A glutamate is the most distinctive residue of this site: it lies on a strand between an isoleucine and a serine, and it draws in more of the starting binder than any other target residue. The target is a Brevibacterium protein annotated as a SipW-cognate class signal peptide, and the sequence shown may be only one domain of it. The binder is a nanobody, numbered straight along its chain rather than by an antibody scheme. Structures and outcomes alike are computed, not measured: every effect described here rests on how a structure prediction model scores the interface.

Target: MRIVQRGLRARRLVATAAALAVTATFATAVPLSQAVDAAPNPLRGKTTTHTLDIADDGSYSVQMATEVDLALETTWSFGGDIHDGFRLPDTDSLLPPYLRAHYSNPQGTIDSTPADATIESEMHSVDIGFSTDELAGGSHRGVLDYEVAGAAMPAANVYGDEDRGVVVYFRPLDRGDLVIESAAPITAVDCEVFSPYGEPCGEKKGDGWTVSGEDLLHDHTVIDAVRITIDVDPKSLPTPEIDS

Starting binder: QVQLQESGGGLVQPGGSLRLSCAASGLTGSLYVMGWFRQAPGKEREFVAMIRSITGIADYADSVKGRFTISRDNGKNTVYLQMDSLKPEDTAVYYCAAGRGRAWGVLQPEGYDSWGQGTQVTVSS

Computed backbone of the complex, before any changes:
Amino acid sequence: MRIVQRGLRARRLVATAAALAVTATFATAVPLSQAVDAAPNPLRGKTTTHTLDIADDGSYSVQMATEVDLALETTWSFGGDIHDGFRLPDTDSLLPPYLRAHYSNPQGTIDSTPADATIESEMHSVDIGFSTDELAGGSHRGVLDYEVAGAAMPAANVYGDEDRGVVVYFRPLDRGDLVIESAAPITAVDCEVFSPYGEPCGEKKGDGWTVSGEDLLHDHTVIDAVRITIDVDPKSLPTPEIDS
Amino acid sequence: QVQLQESGGGLVQPGGSLRLSCAASGLTGSLYVMGWFRQAPGKEREFVAMIRSITGIADYADSVKGRFTISRDNGKNTVYLQMDSLKPEDTAVYYCAAGRGRAWGVLQPEGYDSWGQGTQVTVSS
Repeated sequence: MRIVQRGLRARRLVATAAALAVTATFATAVPLSQAVDAAPNPLRGKTTTHTLDIADDGSYSVQMATEVDLALETTWSFGGDIHDGFRLPDTDSLLPPYLRAHYSNPQGTIDSTPADATIESEMHSVDIGFSTDELAGGSHRGVLDYEVAGAAMPAANVYGDEDRGVVVYFRPLDRGDLVIESAAPITAVDCEVFSPYGEPCGEKKGDGWTVSGEDLLHDHTVIDAVRITIDVDPKSLPTPEIDS
Repeated sequence: QVQLQESGGGLVQPGGSLRLSCAASGLTGSLYVMGWFRQAPGKEREFVAMIRSITGIADYADSVKGRFTISRDNGKNTVYLQMDSLKPEDTAVYYCAAGRGRAWGVLQPEGYDSWGQGTQVTVSS
């Protein structure tokens, strides 16, 4: 079983020696600032597109397609992590302070060959992705699929308007463009740089919606969430399943 | 039950053009992807092109980019593959496929739930 780490792992850079900082009073620990002449940066370019397919019950699948251009042979990790966001209990906020998405069914490919994708859940974060064996220099395409449930609620909880249907929350694992497809009509898309505060973003594409990668960034950091309003009867949302 | 029927295959000279059609019936809901795959003798089935139902966004295999165009009919579940500048290596049985949305760029047949019977395209002088 493989544990997927955010971004580049120590073994990806070969010598992110900071990962060695455990236990051992034994001799091999070297301060990261002094220890290692950096290996050449293997990354010449990276482009990611997220695609969402939203079902009538407010659940959705995510497809992350990432093109990397590598300067040299190396391993690589695809995916990322989501900090589940701890919201303070003092919220009279119109947004749910503890909305917790449930992530499942990870699948990956590298250059169209299956890869072992995993989801690792911790108290305040979820890591989703896969790692590769050595990849030759040049262009490679990693694709990560996963499913999300429990990230939807009645729009009235946000807007106070019972006729607005359902809101669905997407938390990006990484930067990149966003394509949104939904079985029910999309009526609004808002980017929450800092939840719960959102501003309209993106634009219609056919009956769907797109959001540029620039709108998913604020100050070089991926925004907190994209809020997607769909025309679905809130009573169609599944009753949350509470794990005993 | 989803049913897919291809048409438009045939014999064409190198540099020529063909337009394949795929009529779908039994698709429920509006959220799906339709695609084209091909299989040459002795080879595995390979991805050619796909189009998403909601946005109309398409993707293509590198070997056909700039030469093939996938499109769909407004108001009908019919998908077309316009094939221009055909080459002998394009000779294959072409299959229409439909499925729920998949990761963009997953080029494997396992991502599709329903398949047509195929239509032969032969590019020969």

The glutamate is Glu181 of the target. In the starting model, the binder's Arg52 forms a salt bridge with it, and Leu31, Ile54 and Thr55 lie against it. Nearby, the binder's Ile57 covers target Val179 and Lys205, while Asp59 pairs with target Arg141. From CDR3, the backbone of Ala103 hydrogen-bonds to target Gln63. This binder is the first template, and each candidate is compared with the template of the moment.

The first candidate carries Gly101Asn. Gly101 is in CDR3 and makes only slight contact with target Asp53. The Gly101Asn variant binds the target worse, probably, so the template stands. The model offers no dependable pose, and so no new contacts to read. A likely reason is that asparagine brings bulk where glycine has no side chain.

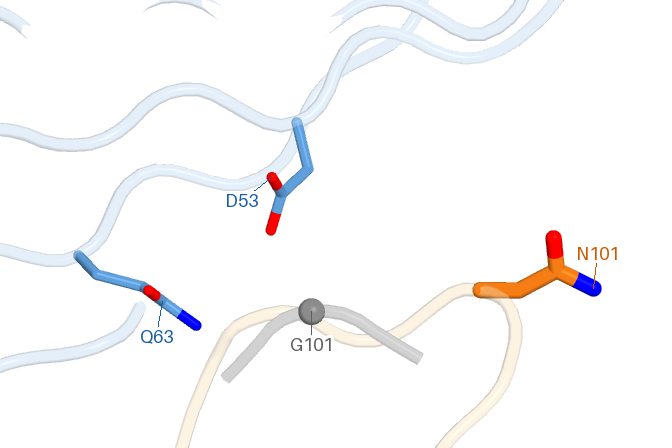
Close-up of Gly101Asn laid onto the earlier pose, with the old side chain gray, the new one orange, and target residues Asp53 and Gln63 blue. Here and below, any dashes link polar atoms that lie close in one sampled model; the description keeps to bonds found in a majority of the models.

The next candidate combines two CDR2 changes, Ile54Ala and Ile57Arg. Ile54 packs on target Glu181 and Asp207 and makes backbone hydrogen bonds to both; Ile57 packs on Val179 and Lys205. The interaction between the target and the Ile54Ala, Ile57Arg variant suffers badly, according to the prediction, and the template is kept. No reliable placement emerges. Alanine offers less greasy surface, and arginine brings positive charge towards Lys205, so either change could plausibly hurt; the pair doesn't show which one does.

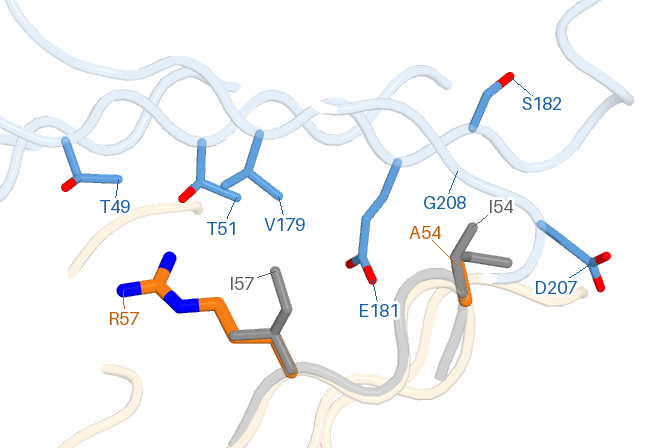
Close-up of Ile54Ala and Ile57Arg laid onto the earlier pose, with target residues including Val179, Glu181 and Asp207.

Asp59Ser in CDR2 and Gly105Ala in CDR3 come together. Asp59 holds a salt bridge with target Arg141, while Gly105 has no steady contact. Now, when it comes to Asp59Ser with Gly105Ala, predicted binding to the target gets much worse, and the template doesn't change. The model can't place this variant with confidence. Serine has no charge to offer Arg141, which may account for part of the loss, but the share of Gly105Ala is unknown.

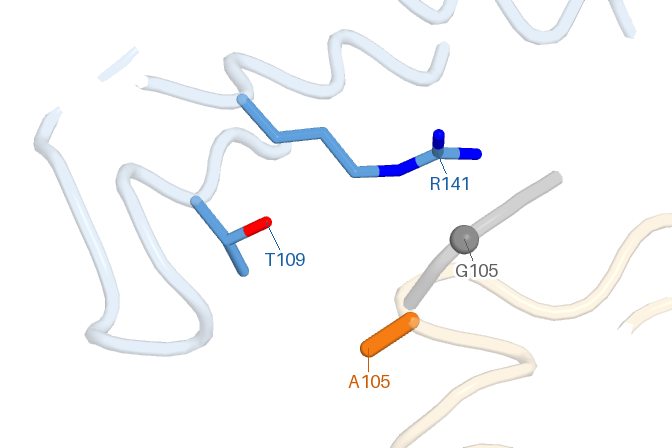
Close-up of Gly105Ala laid onto the earlier pose, with target residues Thr109 and Arg141.

Another pair joins Arg52Ser in CDR2 to Trp104Tyr in CDR3. Arg52 packs on target Thr51 and Glu181 and forms the salt bridge with Glu181; Trp104 only grazes Gln63. For the binder in complex with the target, the Arg52Ser, Trp104Tyr variant is predicted to be a strongly affinity-reducing change, and it is set aside. Its pose is too uncertain to interpret. Serine is short and uncharged, so the lost salt bridge is a reasonable suspect, though the tyrosine can't be cleared.

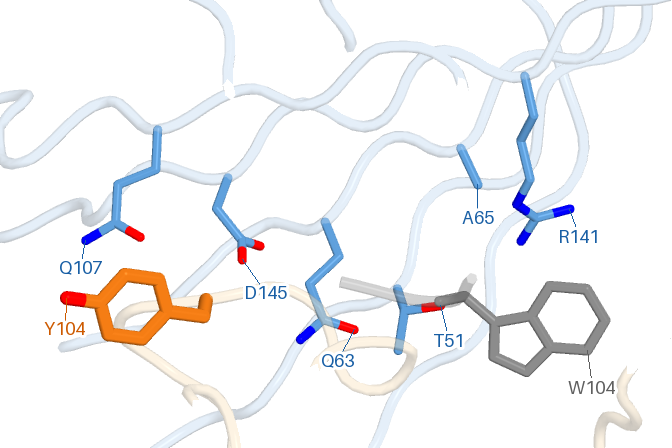
Close-up of Trp104Tyr laid onto the earlier pose, with target residues including Gln63, Gln107 and Asp145.

Ala103Val alters the CDR3 residue whose backbone hydrogen-bonds to target Gln63. The Ala103Val variant binds the target worse, probably, and the template stays. No clear pose supports a closer reading. The backbone group is still there in valine, so the added bulk of the side chain is the likelier problem.

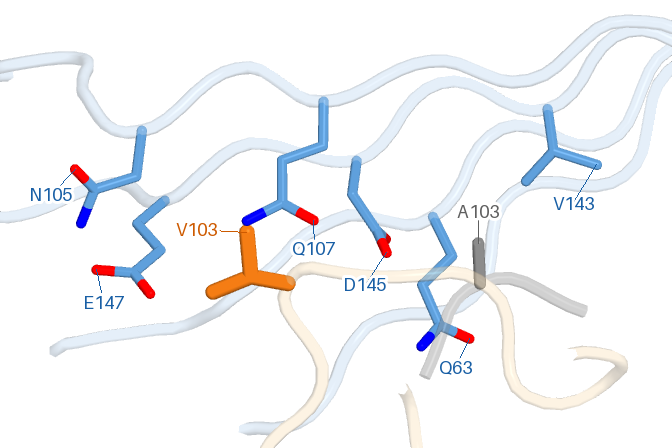
Close-up of Ala103Val laid onto the earlier pose, with target residues including Gln63, Asn105 and Asp145.

Gly101Leu returns to the glycine that lies lightly near target Asp53. The interaction between the target and the Gly101Leu variant suffers heavily in the prediction, and the template holds. Again there is no settled pose. Leucine and asparagine differ in polarity but both add bulk, which fits a position that has little room for a side chain.

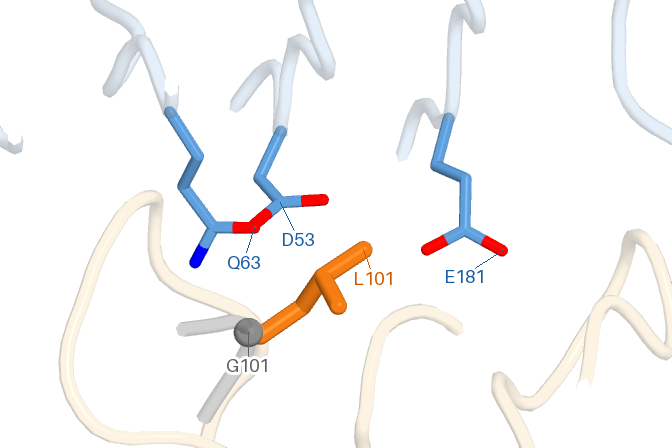
Close-up of Gly101Leu laid onto the earlier pose, with target residues Asp53, Gln63 and Glu181.

Gly56Asp places an acid in CDR2, where Gly56 has no steady contact with the target. Now, when it comes to Gly56Asp, predicted binding to the target gets far better, and this variant becomes the template. Asp56 itself still touches nothing steadily. Elsewhere, Arg52 gains a salt bridge with target Asp53, and the Trp104 side chain hydrogen-bonds to the backbone of target Asn105, while framework Lys65 comes close to the like-charged Arg141. The contacts show no direct reason for the gain; an effect on the binder's own loop is possible.

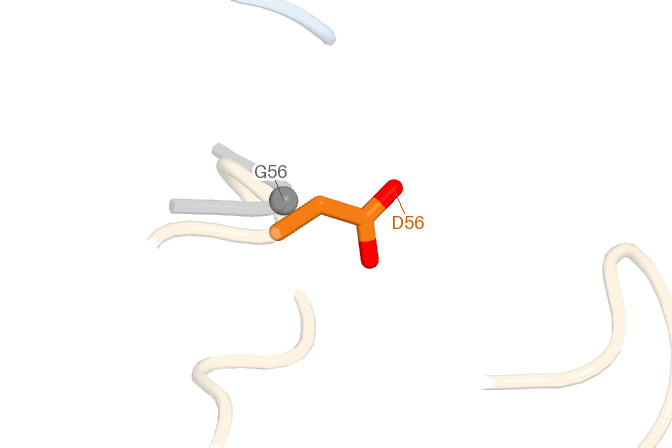
Close-up of Gly56Asp, with no target residue close enough to be drawn.

Arg52Lys is tried on the new template. Here Arg52 has salt bridges with target Asp53 and Glu181, a hydrogen bond with Gln63, and packing on Thr51 and Glu181. For the binder in complex with the target, the Arg52Lys variant is, by prediction, a strongly affinity-reducing change, and it isn't carried forward. No firm pose is found. Lysine keeps the positive charge, so charge alone seems not to be enough; arginine's broader head can serve several partners at once.

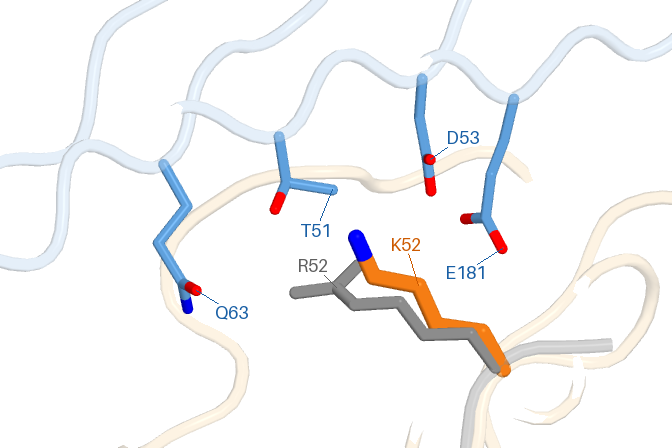
Close-up of Arg52Lys laid onto the earlier pose, with target residues Thr51, Asp53, Gln63 and Glu181.

Trp104Val concerns a CDR3 residue that now packs on target Gln107, Asp145 and Tyr146. Its backbone also hydrogen-bonds to Ser61, and its side chain to the backbone of Asn105. The Trp104Val variant binds the target about equally, probably, and the template is retained. Val104 keeps the packing and adds Glu147, but both hydrogen bonds go. Arg102 gains contact with Ala55 and Ser59, while Ala103 loses Thr51 and Asp53. These gains and losses may roughly cancel.

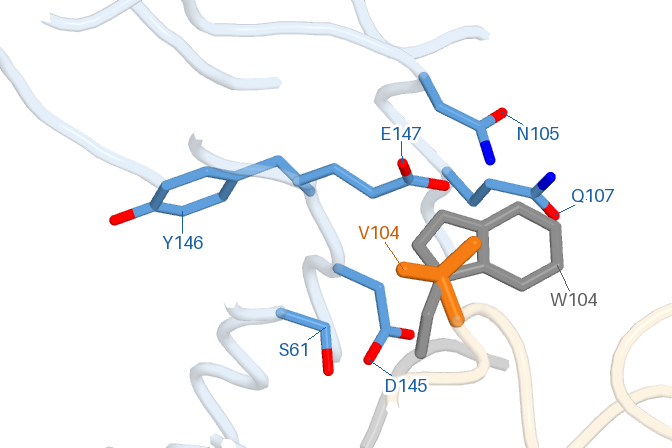
Close-up of Trp104Val, with target residues including Asn105, Gln107 and Tyr146.

Trp104Phe and Gly105Gln arrive together. In the template, Trp104 has the contacts just described, and the backbone of Gly105 hydrogen-bonds to target Asp145. The interaction between the target and the Trp104Phe, Gly105Gln variant benefits, the model predicts, and the pair enters the template. Phe104 packs on Asn105, Gln107, Asp145, Tyr146 and Glu147, and Gln105 on Gln107 and Asp145. Arg102 reaches Asp53 and Ala55, though Ala103 again loses Thr51 and Asp53. The wider side-chain packing may outweigh the lost hydrogen bonds, but the credit can't be divided between the two changes.

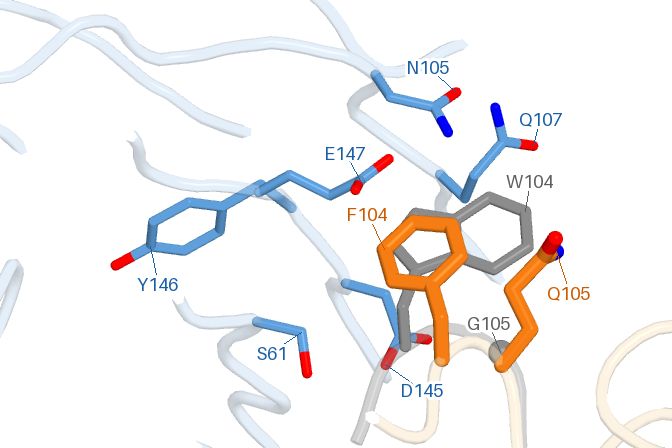
Close-up of Trp104Phe and Gly105Gln, with target residues including Gln107, Asp145 and Glu147.

Leu107Phe alters a CDR3 residue that packs on target Val143. Now, when it comes to Leu107Phe, predicted binding to the target gets much worse, and the template is unchanged. Yet Phe107 still packs on Val143 and adds Gln63 and Arg141, while Gln105 loses Asp145. Contact alone doesn't explain the drop; the larger ring may fit at some cost.

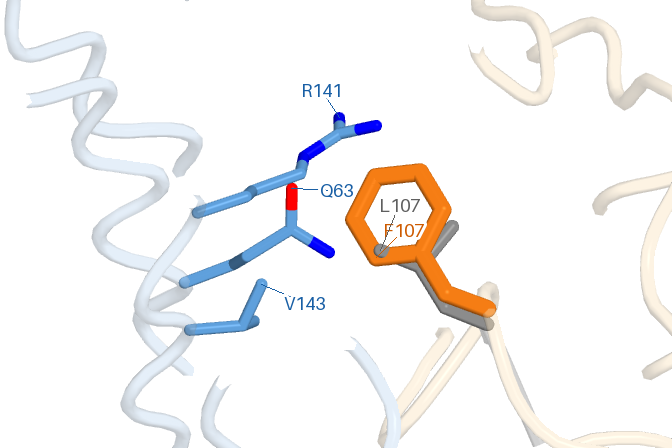
Close-up of Leu107Phe, with target residues Gln63, Arg141 and Val143.

Arg52Leu revisits the arginine, which in this template packs on target Thr51 and Glu181, pairs with Asp53 and hydrogen-bonds with Gln63. For the binder in complex with the target, the Arg52Leu variant is predicted to be a strongly affinity-reducing change, so Arg52 stays. The model shows no convincing pose. Leucine can fill space, but it can't answer the acidic residues here.

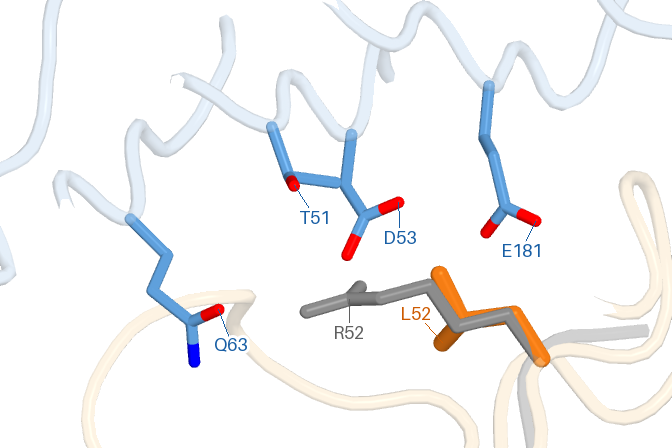
Close-up of Arg52Leu laid onto the earlier pose, with target residues Thr51, Asp53, Gln63 and Glu181.

Ser53Ile in CDR2 is paired with Leu107Thr in CDR3. Ser53 lies only lightly by target Glu181, and Leu107 packs on Val143. The Ser53Ile, Leu107Thr variant binds the target much worse, probably, and is dropped. Neither new side chain has a steady contact. Ser30, Ile54 and Thr55 also lose hydrogen bonds, although Gln105 gains one to Asp145 through its backbone. Threonine is smaller and more polar than leucine, which may cost the packing on Val143, but Ser53Ile may share the blame.

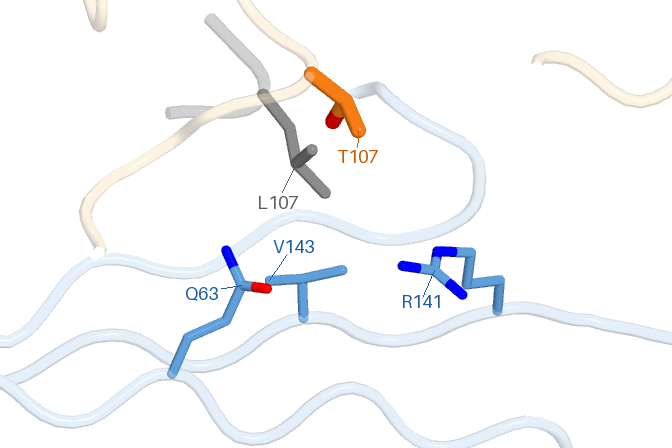
Close-up of Leu107Thr, with target residues Gln63, Arg141 and Val143.

Arg52His tests a ring in place of the same arginine, whose contacts are as they were for Arg52Leu. The interaction between the target and the Arg52His variant suffers severely, as modelled, and the template remains. No pose can be trusted. Histidine is shorter and often uncharged, so it is probably a weak partner for Asp53.

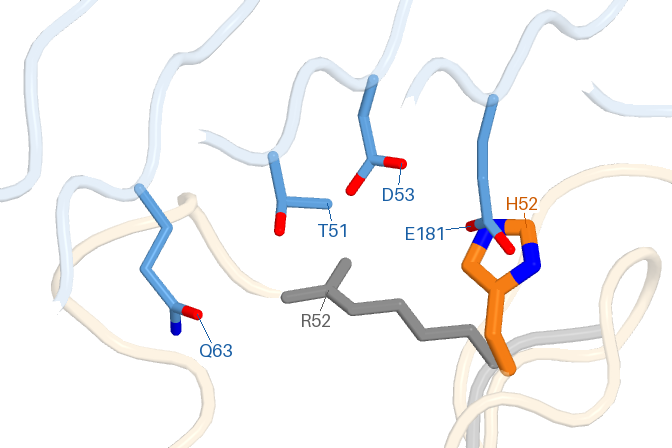
Close-up of Arg52His laid onto the earlier pose, with target residues Thr51, Asp53, Gln63 and Glu181.

Gly99Ile changes a CDR3 glycine that has no steady contact with the target. Now, when it comes to Gly99Ile, predicted binding to the target gets better, and the change joins the template. Ile99 doesn't touch the target steadily either, so the contacts leave the gain unexplained. Isoleucine may stiffen or support the loop from within.

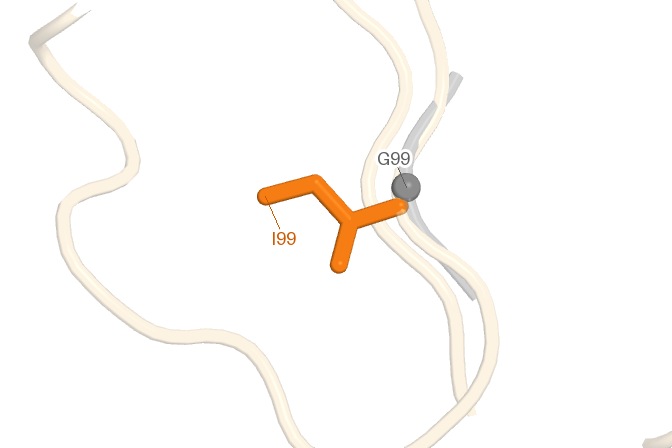
Close-up of Gly99Ile, with no target residue close enough to be drawn.

Arg52Thr replaces the arginine while it packs on target Thr51 and Glu181 and holds its salt bridge with Asp53. For the binder in complex with the target, the Arg52Thr variant is, in the model's estimate, a strongly affinity-reducing change, and the template is kept. No dependable pose appears. Threonine is small and uncharged, so it can't replace that salt bridge.

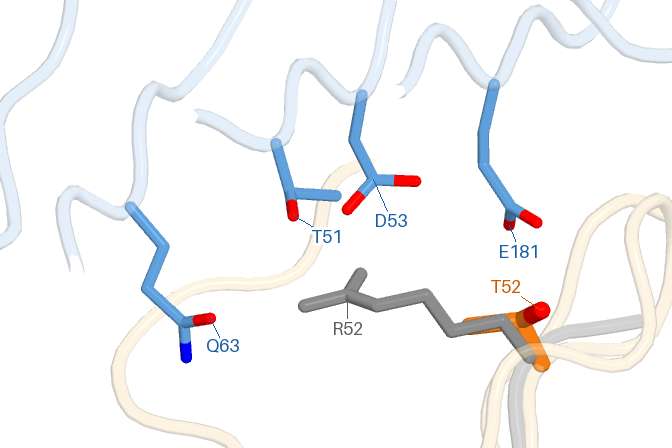
Close-up of Arg52Thr laid onto the earlier pose, with target residues Thr51, Asp53, Gln63 and Glu181.

The best design overall is therefore the template with Gly56Asp, Gly99Ile, Trp104Phe and Gly105Gln, predicted to bind far better than the starting binder.

Best design: QVQLQESGGGLVQPGGSLRLSCAASGLTGSLYVMGWFRQAPGKEREFVAMIRSITDIADYADSVKGRFTISRDNGKNTVYLQMDSLKPEDTAVYYCAAIRGRAFQVLQPEGYDSWGQGTQVTVSS

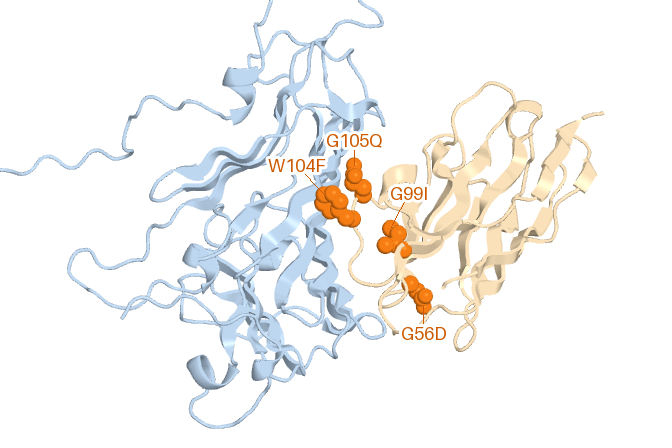
The whole complex, with the target pale blue, the binder pale orange, and the side chains that differ from the start shown as orange spheres.

What this target wants, as far as the predictions go, is an arginine at binder position 52, facing Asp53 and Glu181. Lysine, leucine, histidine and threonine each fare far worse there, so neither charge nor bulk alone is enough. Around it, the best model keeps Ile54 and Thr55 on Glu181, Ile57 on Val179 and Lys205, and Asp59 paired with Arg141. Keeping greasy side chains at 54 and 57 and an acid at 59 looks sensible, though these positions are tested only in pairs.

In CDR3, the predictions favor no side chain at 101 and a small one at 103. Position 104 suits a side chain that packs against Gln107, Asp145 and Tyr146: valine roughly matches tryptophan, and phenylalanine does better in company with Gln105. Leucine is the favored choice at 107, against Val143; phenylalanine is much worse there, and threonine is doubtful because it comes with Ser53Ile. Arg102, never varied, pairs with Glu147 in the best model and is worth keeping.

Asp56 and Ile99 are a reminder that a residue can improve a predicted interface without touching the target. What to avoid is trading away Arg52, adding bulk at 101 or 103, and judging a change by its contact count alone.